# Tuning a minibinder against a MarR family regulator

The starting design is a 73-residue minibinder that lies against a helical surface of its target, a MarR family DNA-binding transcriptional regulator from Thermomonosporaceae. All structures and binding effects described here are computed, and none has been tested experimentally.

Target sequence: MGNFGIDDLKLYGPMEEWPVGRLFAAASRLAGPVVWRIVEKHGISPAGYFLLRLLIVEDGLRPGEVAKRLHVTPATVTSVVDTLERNGHVRREPSYRDRRGVMLRITDSGRELLAEKAEPIGRDLGRLYDVADPEDVEAVRRFLLRLIQRLENYPHDNDLHDDNDDDEEAEGDGA

Starting binder: SEIEELYKAYMKGFDVLFEIWSQGGRGFSKEFLEELEKHLEDVIRRAKKLGKKKIVMLASNQLEEVREYIKKV

The two are predicted to dock like this:
């Protein structure tokens, strides 16, 4: 839950006066749960929705690859895939390149479900992010691009943690 | 398959439209929006040929919206 949650407002004065880095950290903590809640409101598991989004672009992913890209646990992926497969939206196939592994494929039913859900979810998420005045958009873009580049170039987790775990305490809830 | 490629094309257009929604329809050039318009027209044509009525409906509503954005540029 973090000792540095929004409740620390008293230490830094009103939020309007916070440094940009603190504001970004606060926004980051809030964003995931809100996005998940918005997706759930439309009657689909958030992990399931984003899994279908991945497969429609890059079909034939291994479950481990999905877990990494979605920042969820392998157990969450298994549970979500079980549900999607039971409902006919995804199927598991043996991997040609790895006899022990399976590959996840989206079905035509899964493509149809994704198309149905994407529009209302996308409108809600778009509305959520549409908060900048037009004159500020370029400044915000510049800040985020520079931050993303620095984060992508930061040393690997092993250098920072030195414990060989591959989970960074996924913030998603299990479907 | 032709159906698989239709859904890929639909989702590609949707992803672009999502970016437009995330900025309230502002900050995109007329040429960018016109490219999306042409893409959606192609999606609609292909969806009609394949009998995918839901995609026709969704993409048609999106096309109308994109045309309104073009008027504002």
């Amino acid at each position: 839950m973090g000792n540095f949650g929004i409740d620390d407002l008293k230490l830094y004065g009103p939020m309007e006066e916070w440094p940009v880095g603190r504001l970004f950290a606060a926004a980051s903590r809030l964003a995931g749960p809100v996005v998940w809640r918005i997706v759930e409101k439309h009657g689909i598991s958030p992990a399931g929705y984003f899994l279908l989004r991945l497969l429609i672009v890059e079909d034939g992913l291994r479950p481990g690859e999905v877990a990494k890209r979605l920042h969820v646990t392998p157990a969450t992926v298994t549970s979500v895939v079980d549900t999607l497969e039971r409902n006919g939206h995804v199927r598991r196939e043996p991997s040609y390149r790895d006899r022990r592994g399976v590959m996840l494929r989206i079905t035509d039913s899964g493509r149809e479900l994704l198309a149905e859900k994407a529009e209302p979810i996308g409108r809600d998420l778009g509305r959520l992010y549409d908060v900048a005045d037009p004159e500020d958009v370029e400044a915000v873009r510049r800040f985020l691009l520079r931050l993303i580049q620095r984060l992508e170039n930061y040393p690997h987790d092993n250098d920072l943690h030195d414990d060989n775990d591959d989970d960074e305490e996924a913030e998603g809830d299990g479907a | 398959s032709e159906i698989e490629e239709l859904y890929k094309a639909y989702m590609k257009g949707f992803d672009v439209l999502f970016e437009i929604w995330s900025q309230g329809g502002r900050g995109f050039s007329k040429e960018f929006l016109e490219e999306l318009e042409k893409h959606l027209e192609d999606v609609i044509r292909r969806a009609k040929k394949l009998g995918k009525k839901k995609i026709v409906m969704l993409a048609s509503n999106q096309l109308e919206e994109v045309r309104e954005y073009i008027k504002k540029v």

Binder helix 1 supplies most of the contacts, laying Tyr7, Tyr10, Met11, Phe14, Phe18 and Trp21 along the target from Arg111 to Tyr129. The following loop and helix 3 add mostly polar contacts. Each mutant is made from the current lead, the best design so far, and compared with it.

## 1. p.Glu4Ser

In the model, p.Glu4Ser makes the binder neither more nor less sticky toward the target. Glu4, early in binder helix 1, forms a salt bridge with target Arg111 but also lies near the negative target Asp59. Serine only grazes Arg111, while binder Tyr7 gains contact with target Ile56. Losing an attraction and a repulsion together may even out. The change is not kept.

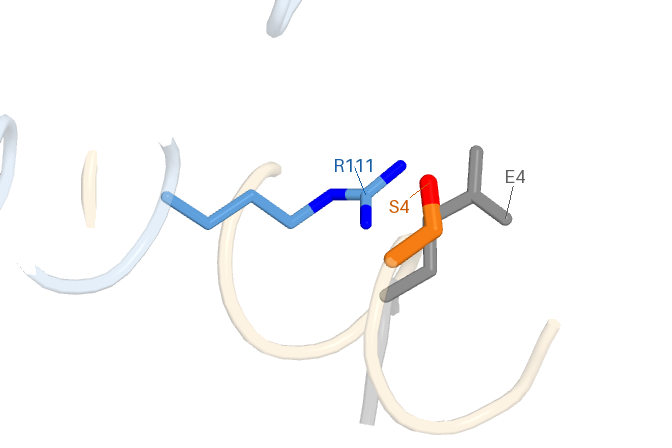
The p.Glu4Ser site with target Arg111, showing the old side chain in gray, the new one in orange and the target in blue. Here and below, any dashes link polar atoms that lie close in one sampled model; the text follows the consensus of the predictions, so the two can differ.

## 2. p.Arg26Ser

Introducing p.Arg26Ser leaves predicted affinity about the same. From the binder's loop, Arg26 pairs with target Asp130, hydrogen-bonds to the backbone of target Ala132 and rests on target Pro134. Serine retains just a light touch on Pro134, and binder Tyr7 again picks up target Ile56. The arginine's contacts seem to add little, perhaps because water competes for them. The starting design remains the current lead.

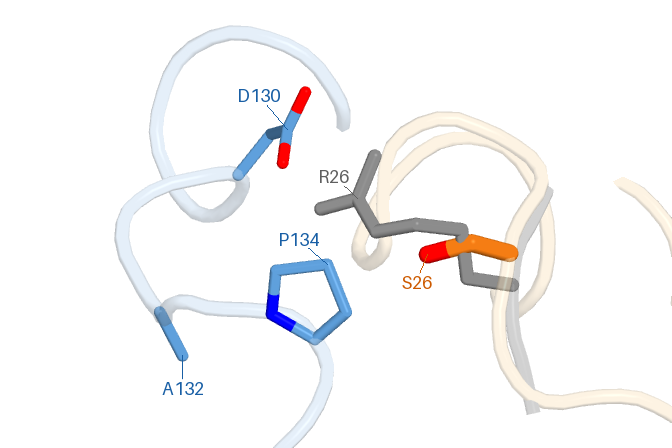
The p.Arg26Ser site with target Asp130, Ala132 and Pro134.

## 3. p.Ile55Phe

What p.Ile55Phe does to modelled binding is leave it much as it is. In binder helix 3, isoleucine scarcely reaches target Ala115, whereas phenylalanine leans on both Ala115 and Glu112. Other contacts shift too: binder Glu19 gains a salt bridge to target Arg141, while binder Glu4 loses its bridge to target Arg111. Gains and losses may cancel, and Ile55 stays.

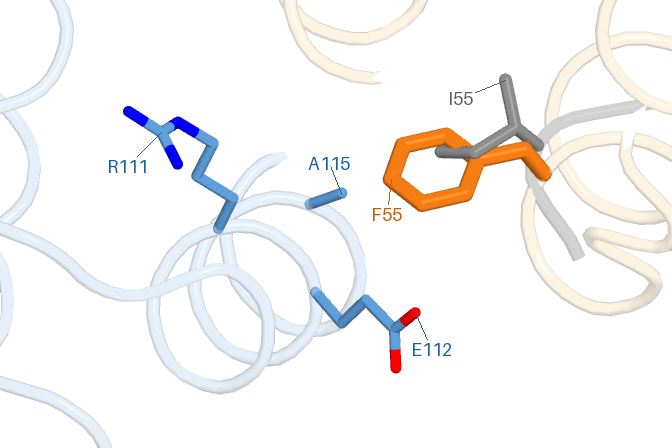
The p.Ile55Phe site with target Arg111, Glu112 and Ala115.

## 4. p.Leu58Thr

With p.Leu58Thr, affinity is expected to stay put. Leu58 in binder helix 3 sits against target Glu119, which the shorter threonine only brushes. That contact appears to contribute little, and the current lead keeps leucine.

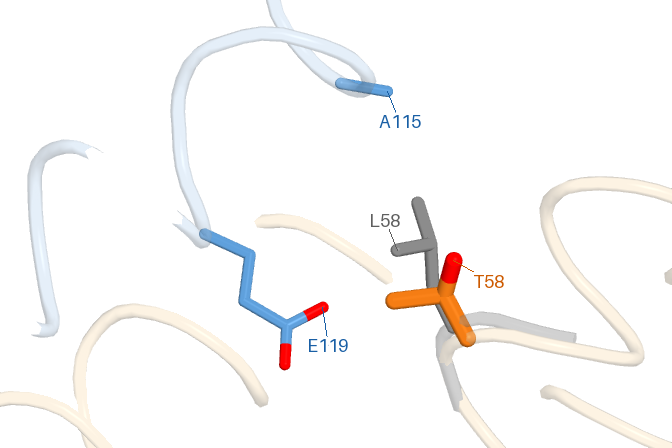
The p.Leu58Thr site with target Ala115 and Glu119.

## 5. p.Trp21Val

Predicted engagement of the target by the p.Trp21Val mutant wanes sharply. Trp21 in binder helix 1 covers target Gly122 and Arg123. Glycine has no side chain, so it leaves a stretch of helix that a broad ring can approach closely. With valine, the binder cannot be placed reliably, so there are no new contacts to interpret. Valine is probably too small to cover the patch, and it also suits helices less well. Trp21 stays.

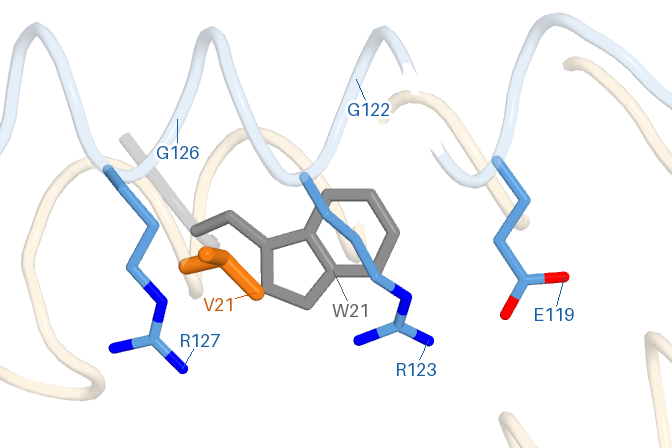
The p.Trp21Val site with target Glu119, Gly122, Arg123, Gly126 and Arg127.

## 6. p.Phe18Arg

As modelled, p.Phe18Arg renders the binder less sticky. Phe18 in binder helix 1 nestles among target Gly122, Leu125, Gly126 and Tyr129. Of these, arginine keeps only Gly122, and it brings a positive charge near target Arg53. Lost nonpolar packing and charge repulsion probably both contribute. The change is dropped.

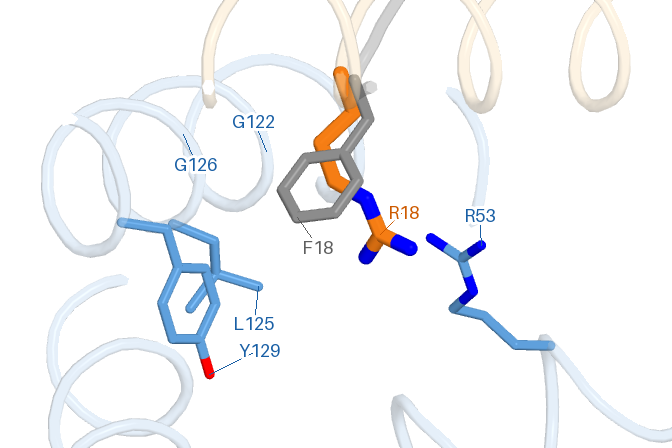
The p.Phe18Arg site with target Arg53, Gly122, Leu125, Gly126 and Tyr129.

## 7. p.Phe14Tyr

Introducing p.Phe14Tyr increases predicted affinity. The ring, in binder helix 1, still lies on target Ala118, Glu119 and Gly122, and tyrosine now hydrogen-bonds to the backbone of Ala118 and Gly122. Elsewhere, binder Leu58 gains target Ala115 and binder Met11 loses target Ile56. The likely benefit is that the hydroxyl adds polar anchoring without sacrificing the ring's fit. This mutant becomes the current lead.

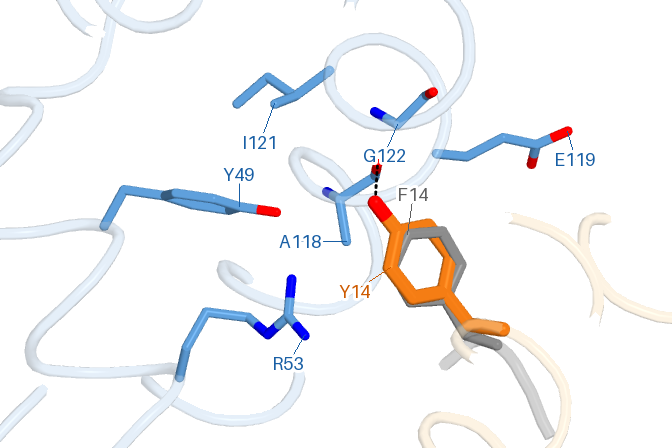
The p.Phe14Tyr site with target residues including Ala118, Glu119 and Gly122.

## 8. p.Lys54Glu

The computed effect of p.Lys54Glu is to weaken binding. Lys54 in binder helix 3 forms a salt bridge with target Glu116, and glutamate turns that pair into neighbouring negative charges. A new bridge between binder Lys52 and target Glu112 apparently fails to compensate. The current lead keeps Lys54.

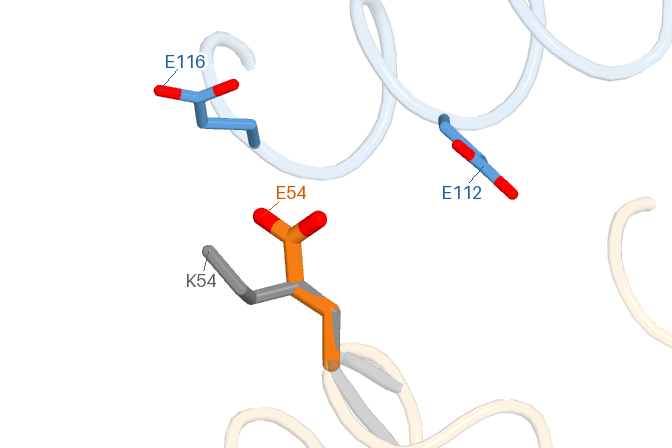
The p.Lys54Glu site with target Glu112 and Glu116.

## 9. p.Gln23Arg

With p.Gln23Arg, affinity is expected to rise. In the current lead, Gln23 at the end of binder helix 1 rests on target Val137. Arginine keeps that contact but approaches the like-charged target Arg141, so its own contacts do not explain the gain. Binder Tyr7 and Met11 both gain contact with target Ile56, which may help. The change is carried forward alongside Tyr14.

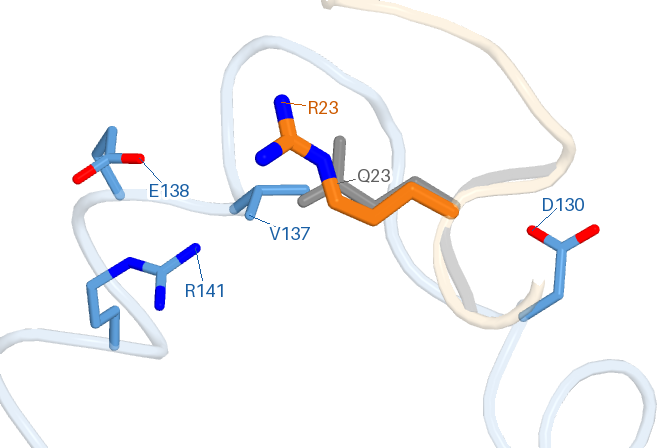
The p.Gln23Arg site with target Asp130, Val137, Glu138 and Arg141.

## 10. p.Met11Phe

Modelled engagement of the target intensifies with p.Met11Phe. Met11 in binder helix 1 touches target Arg53, Ile56 and Leu114. Phenylalanine gives up Arg53, keeps the others and adds target Ala115 and Ala118, suggesting that a rigid ring fills this nonpolar patch better. Further off, the backbone of binder Gly24 gains a hydrogen bond to target Asp130, while binder Tyr7 loses target Ile56. This mutant is the new current lead.

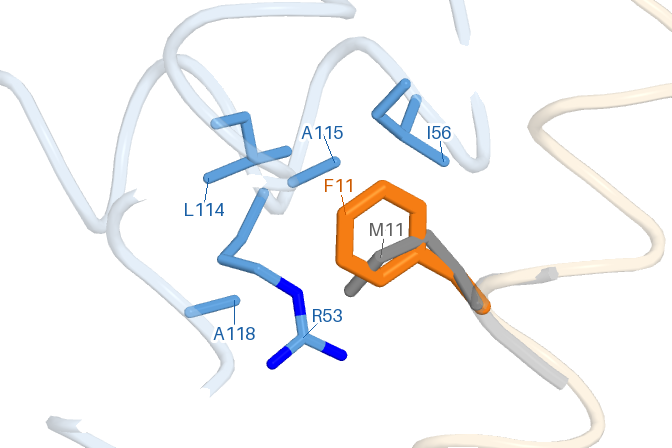
The p.Met11Phe site with target Arg53, Ile56, Leu114, Ala115 and Ala118.

## 11. p.Arg23Pro

In the prediction, p.Arg23Pro makes the binder far less sticky. In the current lead, binder Arg23 rests on target Val137 and now also forms a salt bridge with target Glu138. Proline trades both for contact with target Asp130. The bridges from binder Glu19 to target Arg141 and from binder Arg26 to target Asp130 vanish, and binder Tyr14 loses its packing against target Gly122. Proline cannot donate a backbone hydrogen bond, so it may distort the helix end and adjoining loop. Arg23 stays.

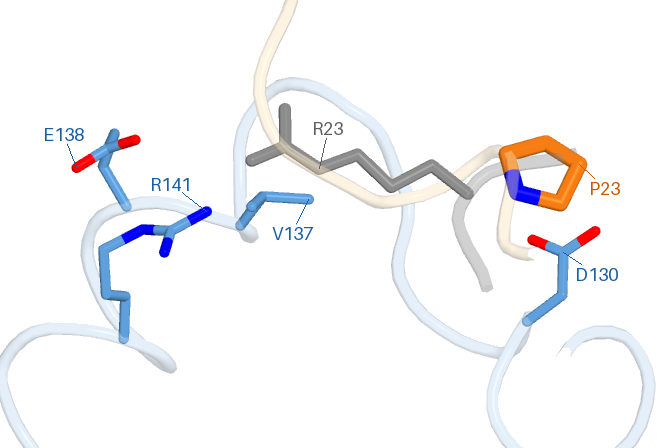
The p.Arg23Pro site with target Asp130, Val137, Glu138 and Arg141.

## 12. p.Glu4Arg

Introducing p.Glu4Arg leaves computed affinity essentially unchanged. Either binder side chain lies against target Arg111, and the reversal swaps a like-charge encounter with target Asp59 for one with Arg111. Together with the serine result, this suggests a tolerant position. Glu4 is retained.

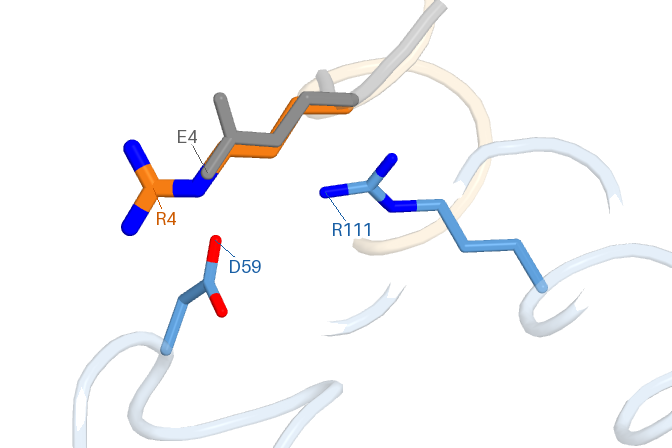
The p.Glu4Arg site with target Asp59 and Arg111.

## 13. p.Ile55Val

What p.Ile55Val does to predicted binding is leave it about level. Shortening this binder side chain removes its faint touch on target Ala115, and no stable contact replaces it. Since phenylalanine is also neutral here, the position seems peripheral. The change is not kept.

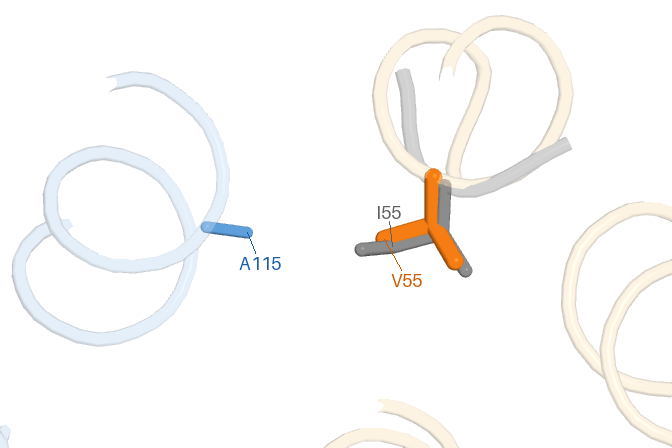
The p.Ile55Val site with target Ala115.

## 14. p.Asp15Glu

With p.Asp15Glu, affinity is expected to hold steady. Both acids reach from binder helix 1 to form a salt bridge with target Arg53. Binder Phe11 and Tyr14 lose packing against target Ala118 and Gly122, respectively, at no evident cost. The current lead keeps Asp15.

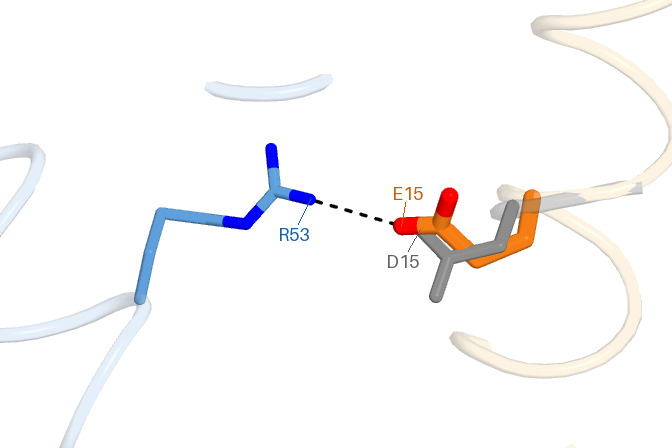
The p.Asp15Glu site with target Arg53.

## 15. p.Arg26Lys

Predicted engagement by the p.Arg26Lys mutant persists much as before. Lysine preserves the binder loop's charge but loses the salt bridge to target Asp130 and merely skims target Pro134. As with serine, the bridge appears dispensable. Arg26 stays.

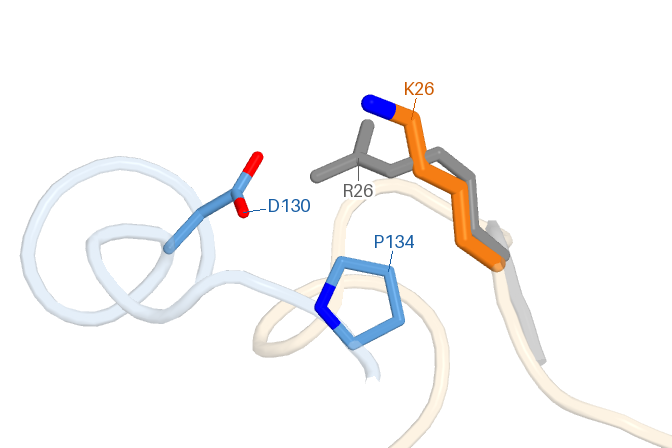
The p.Arg26Lys site with target Asp130 and Pro134.

## The final design

The best design carries p.Met11Phe + p.Phe14Tyr + p.Gln23Arg. It is predicted to bind far better than the starting design, and its interface is modelled with confidence.

Final binder: SEIEELYKAYFKGYDVLFEIWSRGGRGFSKEFLEELEKHLEDVIRRAKKLGKKKIVMLASNQLEEVREYIKKV

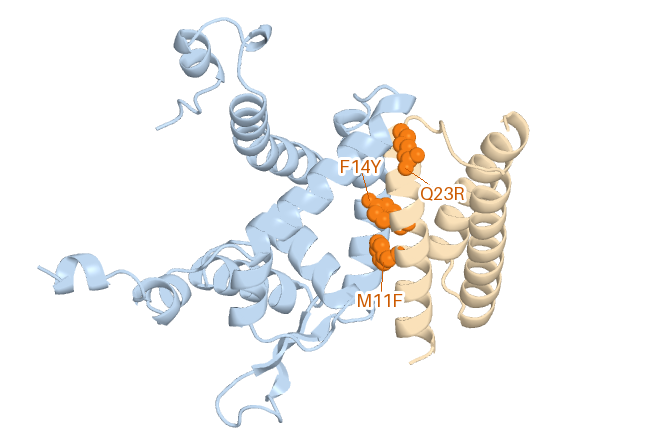
The whole final complex, with the target in pale blue, the binder in pale orange and the side chains that differ from the start as orange spheres.

## What this target wants from a binder

The predictions favor an aromatic face on binder helix 1, laid over the target's small alanine and glycine residues and their nonpolar neighbours. Binder Phe11 fills the patch around target Ile56 and Leu114, and binder Tyr14 bonds to the target backbone at Ala118 and Gly122. Binder Phe18 and Trp21 cover the surface around target Gly122.

Around that core, the models prefer arginine at binder position 23, near target Val137 and Glu138, and lysine over glutamate at binder position 54. Either acid at binder position 15 pairs with target Arg53. Binder positions 4, 26, 55 and 58 tolerate the substitutions tried, with no predicted gain.

The predictions argue against shrinking binder Trp21 to valine, putting a positive charge in place of binder Phe18, facing target Glu116 with an acid, and placing proline at the end of binder helix 1.